Editing a minibinder against ribosomal protein uL22

The target is large ribosomal subunit protein uL22.

Target sequence: MIQKNKNFATAKAKSIRVSPRKLNLVASFIRNMKVSEALVQLTFSPKRIAKIVKDCLQSAIANAENNLGLDIDRLIITKATVGKSVVMKRIMPRAKGRATRINKFFSNLYITVTEKEDN

Starting binder: SRQMRRIARLRAQMAAANAVLQRRLEAIRRRMAKLPPADDDGDDPRHIKLQMEVREALLANQRIQDRLERQIKRIEREMAREAGLDHN

Here is the predicted structure of the unmutated complex.
Amino acid sequence: MIQKNKNFATAKAKSIRVSPRKLNLVASFIRNMKVSEALVQLTFSPKRIAKIVKDCLQSAIANAENNLGLDIDRLIITKATVGKSVVMKRIMPRAKGRATRINKFFSNLYITVTEKEDN
Amino acid sequence: SRQMRRIARLRAQMAAANAVLQRRLEAIRRRMAKLPPADDDGDDPRHIKLQMEVREALLANQRIQDRLERQIKRIEREMAREAGLDHN
């Protein structure tokens, strides 16, 4: 672990109302991208959760810049991982006394950006 | 100076490439807006195609920017040697 000369920063977003599989589609898409490219891709993404992923990425970038002084132009997304959080089971009333079981997934997102040296 | 004019020309080329990129991205955004909203469960091939076009446009522009930046760095090193700023 690099104490004074840490070259990476992290951010997390917890309790995102989406299944881990759906969130990982976006997380895996941006993994290993330069942050400048990832921001554009997330802005243009048609998926509704892309905004949440973009916000988390922007937090990681801010941590890297403001807390560590890292060069944004050299940041790469080295980790974009998804964790399962909570599954809420709900009962939806239906006609004729029947009820439908509904699962509500919550997920966590963890993003790490790392400054890469290009010499 | 002549070296400064060389750098200015390269920076103008970088700006021109960025302008082309912005026009391509805006065209893709307009095509994306015409599609039905994305379904979180899967990927519509029409959305995937447009995402790939964005990636291709960004990668092509990045290659241009990297090449031009390397040329600028070479000129800057030449200028430093001519001015005696390199202590070797």

All structures and binding outcomes here are computational estimates, and none has been measured.

Problem: With the starting binder as the reference, what does R29V in its first helix do?

Solution: Predicted affinity is lower. Binder R29 lies against target F44, and with valine the model finds no reliable placement for the binder. A short, branched side chain probably cannot cover the ring as arginine's long one does.

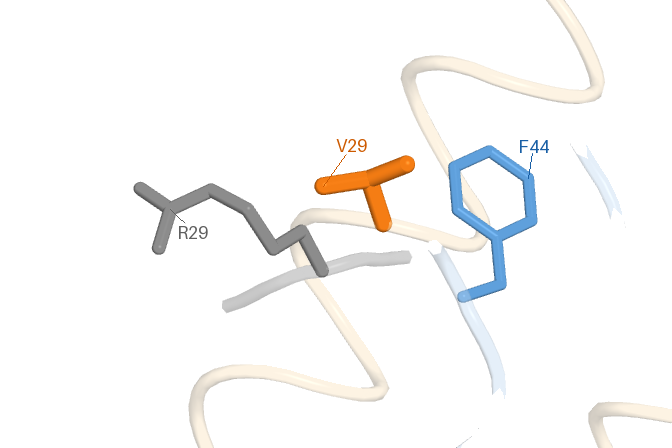
R29V beside target F44, with the old side chain gray, the new one orange and the target blue. Only one of the repeated predictions is pictured each time, with dashes for its possible hydrogen bonds; the description keeps to bonds found in a majority of the models.

Problem: How does D39S/D41N/L59A, with two edits in the binder's loop and one in its second helix, fare?

Solution: It underperforms in silico, and its position becomes uncertain. In the reference, binder D41 forms a salt bridge with target K22 and a backbone hydrogen bond to target R21. Binder D39 only grazes target K47, and binder L59 has no consistent partner. Losing negative charge near these basic residues may be the cost, though the edits are not separated.

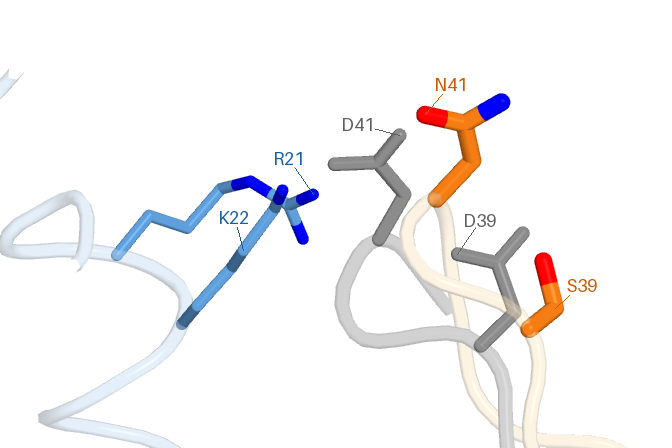
D41N and D39S overlaid on the reference pose, with target R21 and K22.

Problem: What follows from H47M in the second helix?

Solution: The modelled interaction gets stronger, and this mutant becomes the reference. Both side chains rest on target P46, but flexible, nonpolar methionine may suit the proline ring better. Binder M32 also moves from target P46 to F44. The gain comes despite binder D40 losing its salt bridge to target R48, and binder D41 its hydrogen bond to target R21.

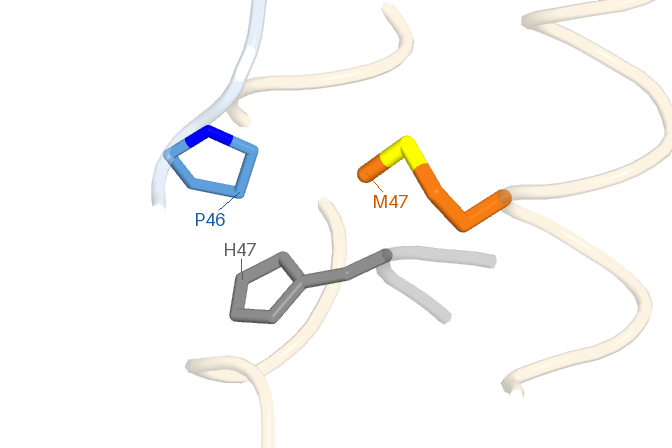
H47M beside target P46.

Problem: What about M47H/Q71E/E76R, all in the second helix?

Solution: This mutant is less likely to bind, by the model. Histidine still meets target P46, while positions 71 and 76 make no lasting contact before or after. Binder D40 regains target R48, but binder M32 leaves target F44. Undoing the previous edit is the likeliest cause, although the charge changes could contribute.

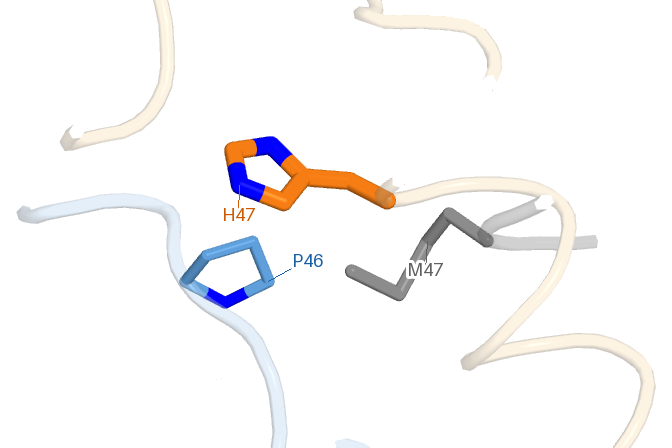
M47H next to target P46.

Problem: What is the effect of R55K, which exchanges one positive residue for another in the second helix?

Solution: It is predicted to be deleterious. Binder R55 leans on target E37 and forms a salt bridge with it, whereas the lysine mutant cannot be placed with confidence. Charge alone seems insufficient, so arginine's flat, hydrogen-bonding tip may matter.

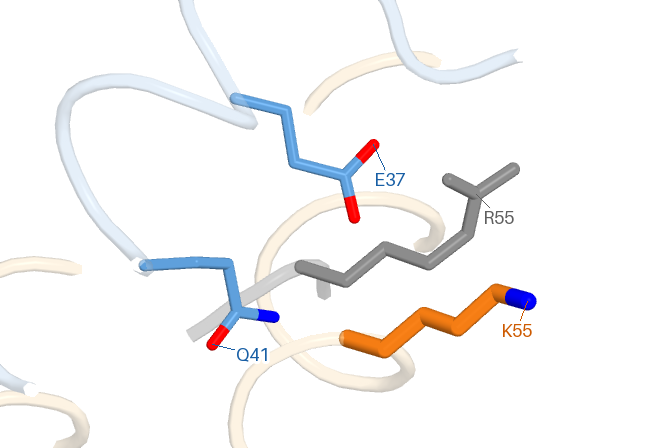
R55K with target E37 and Q41.

Problem: How does R29I/D39E/V54H, spanning both helices and the loop, compare?

Solution: Predicted affinity is far lower, and no dependable complex emerges. In the reference, binder R29 and V54 both touch target F44, with V54 also meeting target Q41, while binder D39 has no stable contact. Disturbing two neighbors of the same ring could explain the drop, but no single edit can be blamed.

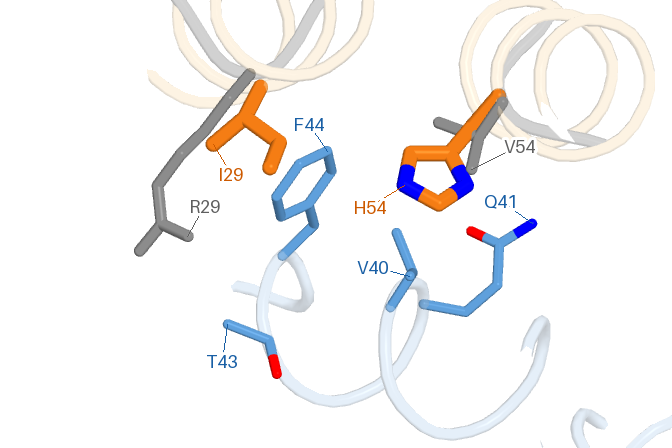
V54H and R29I overlaid on the reference pose, with target V40, Q41, T43 and F44.

Problem: What happens when R29F puts an aromatic ring in the first helix?

Solution: The modelled interaction gets much weaker. One might expect phenylalanine to stack on target F44, where arginine sits, yet the binder has no well-defined position. A rigid ring may fit poorly where a flexible chain with a polar end is accommodated.

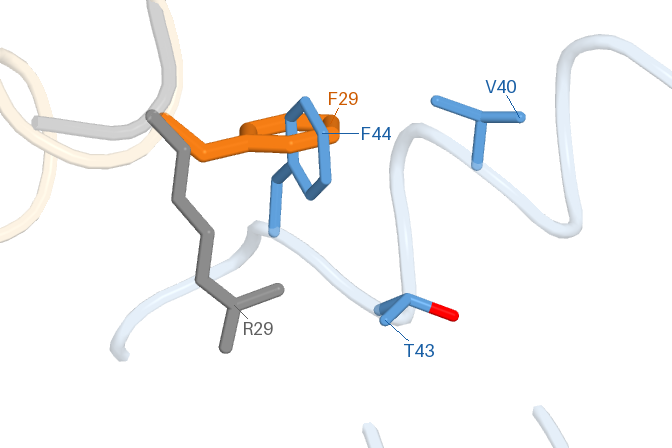
R29F overlaid on the reference pose, with target V40, T43 and F44.

Problem: What does Q51M/L59M/K73H, along the second helix, do?

Solution: It greatly outperforms the reference in silico, and all three edits carry forward. Binder M51 keeps glutamine's contact with target F29 and its backbone hydrogen bond to target Q41, and adds target S45. Binder M59 reaches target N32 and M33, where leucine had no regular partner. Binder H73 just brushes target D118, whereas lysine made no steady contact.

The binder also shifts. Its I48 meets target L25, its M52 meets target F29, and its D43 forms a salt bridge with target R21, while its M47 leaves target P46. Broader nonpolar packing plausibly drives the gain, but the credit belongs to the edits as a set.

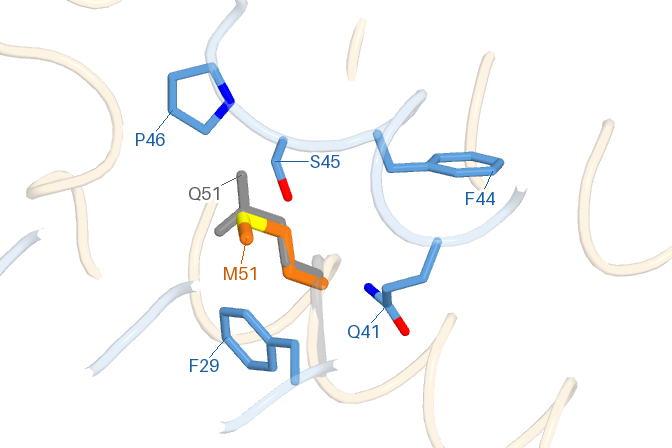
Q51M with target F29, Q41, F44, S45 and P46, the old binder overlaid on the new pose.

Problem: How does L25F in the binder's first helix fare?

Solution: By the model, it is far less likely to bind. Binder L25 sits against target F44, and phenylalanine leaves the complex unresolved. Both residues are hydrophobic, which suggests a limit on size or shape.

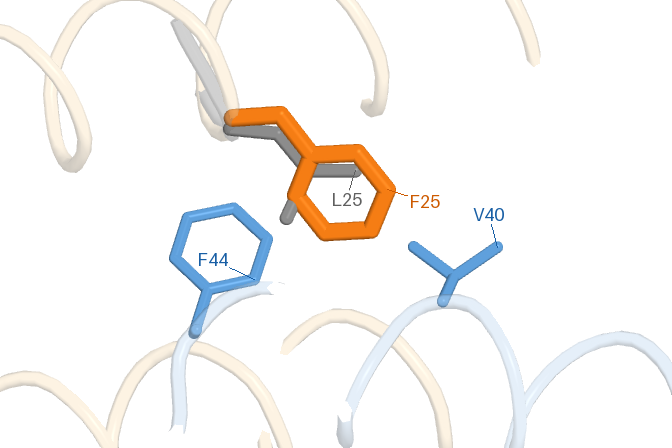
Binder L25F overlaid on the reference pose, with target V40 and F44.

Problem: What does M52F in the second helix change?

Solution: It is predicted to be neutral, so the reference keeps methionine. Either side chain lies against target F29. This contact appears to accept different nonpolar shapes, with no evident reward for a ring.

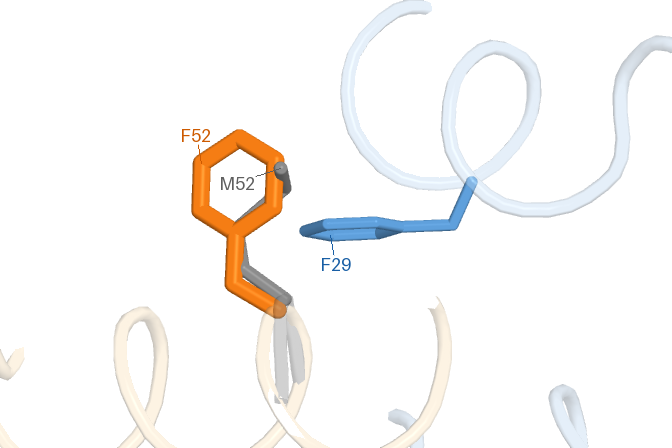
M52F beside target F29.

Problem: What comes of R29L/M32I/M51F, across the two helices?

Solution: The mutant underperforms severely in silico and has no trustworthy pose. In the reference, binder R29 and M32 contact target F44, and binder M51 fits against target F29 and S45. Replacing flexible chains with branched or rigid ones may spoil both patches, though each edit's share is unknown.

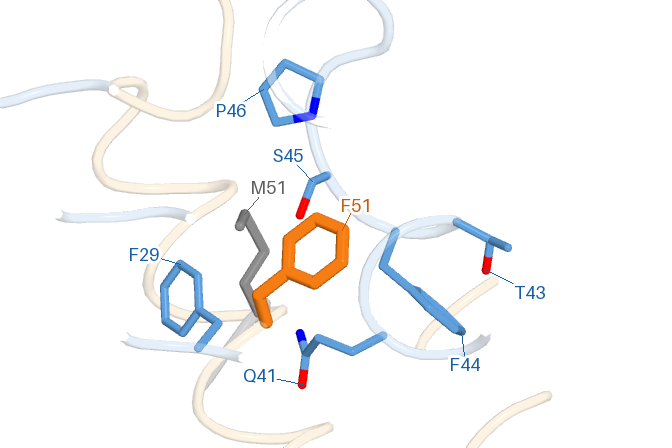
M51F overlaid on the reference pose, with target F29, Q41, T43, F44, S45 and P46.

Problem: And M51V alone, in the second helix?

Solution: Predicted affinity is much lower. Methionine spans target F29 and S45 and has a backbone hydrogen bond to target Q41, but the valine mutant finds no convincing fit. Valine is probably too short to fill that space, and its branching near the backbone is less favorable in a helix.

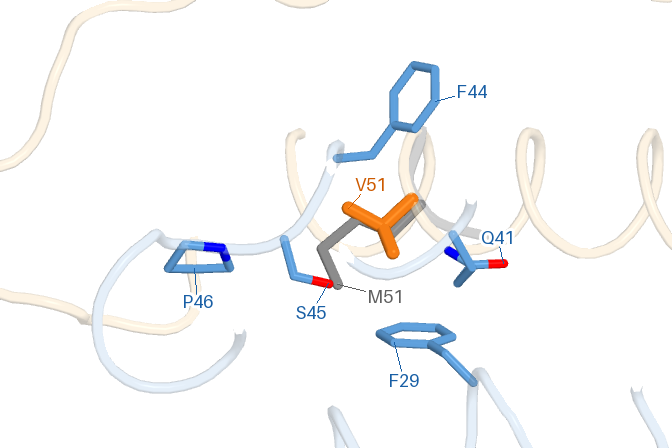
M51V overlaid on the reference pose, with target F29, Q41, F44, S45 and P46.

Problem: What does Q62D, farther along the second helix, do?

Solution: It is predicted to be strongly deleterious. Binder Q62 hydrogen-bonds to the backbone of target N32 and K34 and rests against target M33 and K34. With aspartate the binder sits differently, forming a salt bridge to target K14. Aspartate is shorter and lacks glutamine's hydrogen-bond donor, and the new charge pair apparently does not compensate.

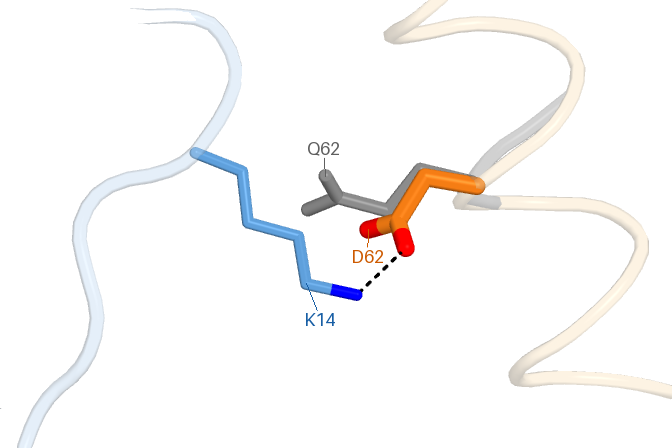
Q62D with target K14, the old binder overlaid on the new pose.

Problem: How does G42L in the binder's loop compare?

Solution: Predicted affinity is higher, and the edit joins the reference. Glycine, having no side chain, only skims target L25 and P46. Leucine settles against both and also reaches target K22 and I49. It probably helps by covering a largely nonpolar patch that glycine leaves open.

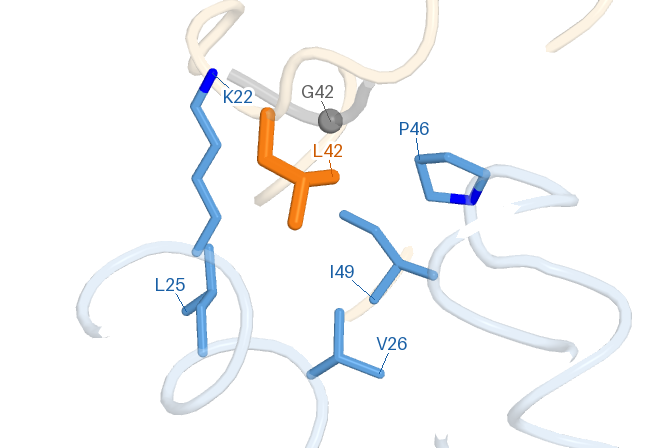
G42L with target K22, L25, V26, P46 and I49.

Problem: What is the effect of M47Q in the second helix?

Solution: The modelled interaction is about as strong as before, and methionine stays. Binder M47 no longer has a steady partner, and glutamine makes only glancing contact with target F44 and P46. A position that mattered earlier seems to matter less since the binder shifted.

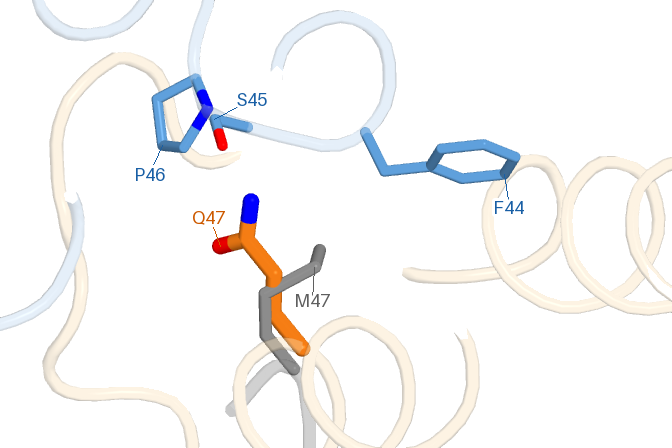
M47Q with target F44, S45 and P46.

Problem: What happens with R55V in the second helix?

Solution: The mutant is much less likely to bind, according to the model. In the current reference, binder R55 hydrogen-bonds to the backbone of target F29 and R31, lies against target F29 and M33, and has a backbone hydrogen bond to target Q41. Valine instead meets target S36 and L39 in a different pose. Its short, nonpolar side chain presumably cannot hold the original arrangement.

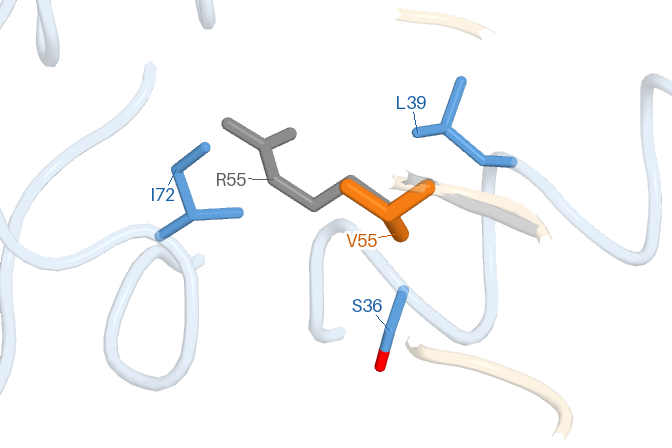
R55V with target S36, L39 and I72, the old binder overlaid on the new pose.

Problem: What about R55H at the same position?

Solution: Predicted affinity is essentially unchanged, and the reference retains arginine. Histidine loses the bond to target R31 but preserves those to target F29 and Q41, along with the packing against target F29 and M33. A flat group that donates a hydrogen bond may count for more here than a full positive charge.

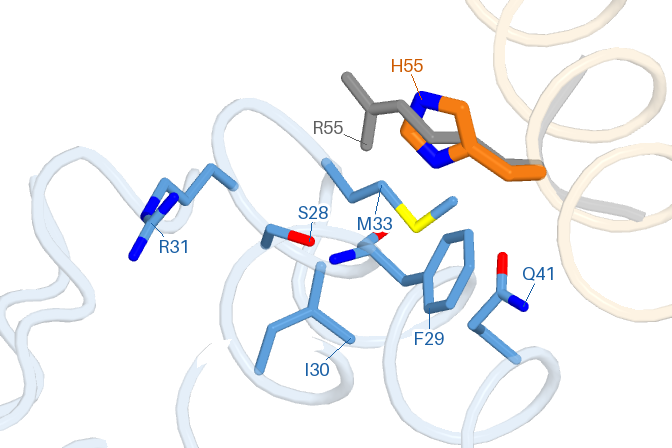
R55H with target S28, F29, I30, R31, M33 and Q41.

Problem: How does R55M fare there?

Solution: It underperforms by a wide margin in silico, with no clear binding position. Methionine resembles arginine's long stem, but its side chain cannot donate hydrogen bonds to the backbone of target F29 and R31. Nonpolar reach alone appears insufficient.

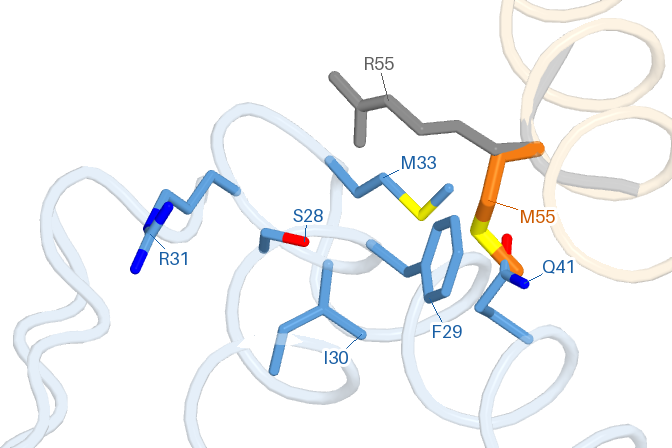
R55M overlaid on the reference pose, with target S28, F29, I30, R31, M33 and Q41.

Problem: What does R55T do there?

Solution: The modelled interaction gets far weaker, and the placement is uncertain. Threonine can donate a hydrogen bond, but it is probably too short to reach the target backbone or cover target F29 and M33 as arginine does.

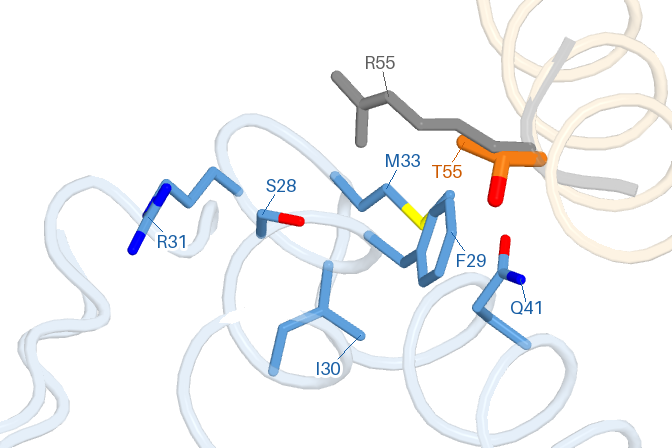
R55T overlaid on the reference pose, with target S28, F29, I30, R31, M33 and Q41.

The best design overall carries G42L/H47M/Q51M/L59M/K73H. Its interface is confidently modelled, and its predicted affinity is far higher than the starting binder's.

Final binder: SRQMRRIARLRAQMAAANAVLQRRLEAIRRRMAKLPPADDDLDDPRMIKLMMEVREALMANQRIQDRLERQIHRIEREMAREAGLDHN

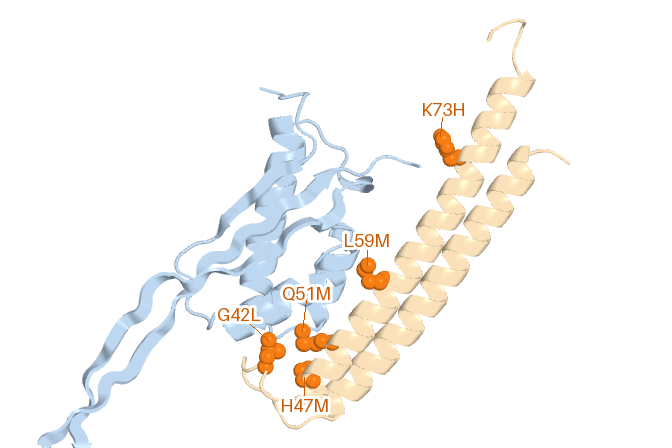
The final complex, with the target pale blue, the binder pale orange and side chains that differ from the start as orange spheres.

The predictions favor a binder that surrounds target F44 with closely fitting side chains, here binder L25, I28, R29, M32 and V54. Arginine, which also hydrogen-bonds to target T43 in the final model, is preferred at position 29. They also favor nonpolar coverage nearby: binder L42 and I48 on target L25, binder M51 and M52 on target F29, and binder M59 on target M33. Position 51 seems to need reach, while position 52 accepts methionine or phenylalanine.

The target's backbone from F29 to K34 appears to call for hydrogen-bond donors, with arginine or histidine at binder position 55 and glutamine at 62. Acidic binder residues D40, D41, D43 and D66 pair with target R48, K22, R21 and K34, respectively, though none is tested alone.

The predictions argue against phenylalanine at binder position 25 or 29, valine at 29 or 51, aspartate at 62, and lysine, valine, methionine or threonine at 55. At these positions, the model appears to reward the side chain's length, shape and hydrogen bonding beyond a simple match in charge or hydrophobicity.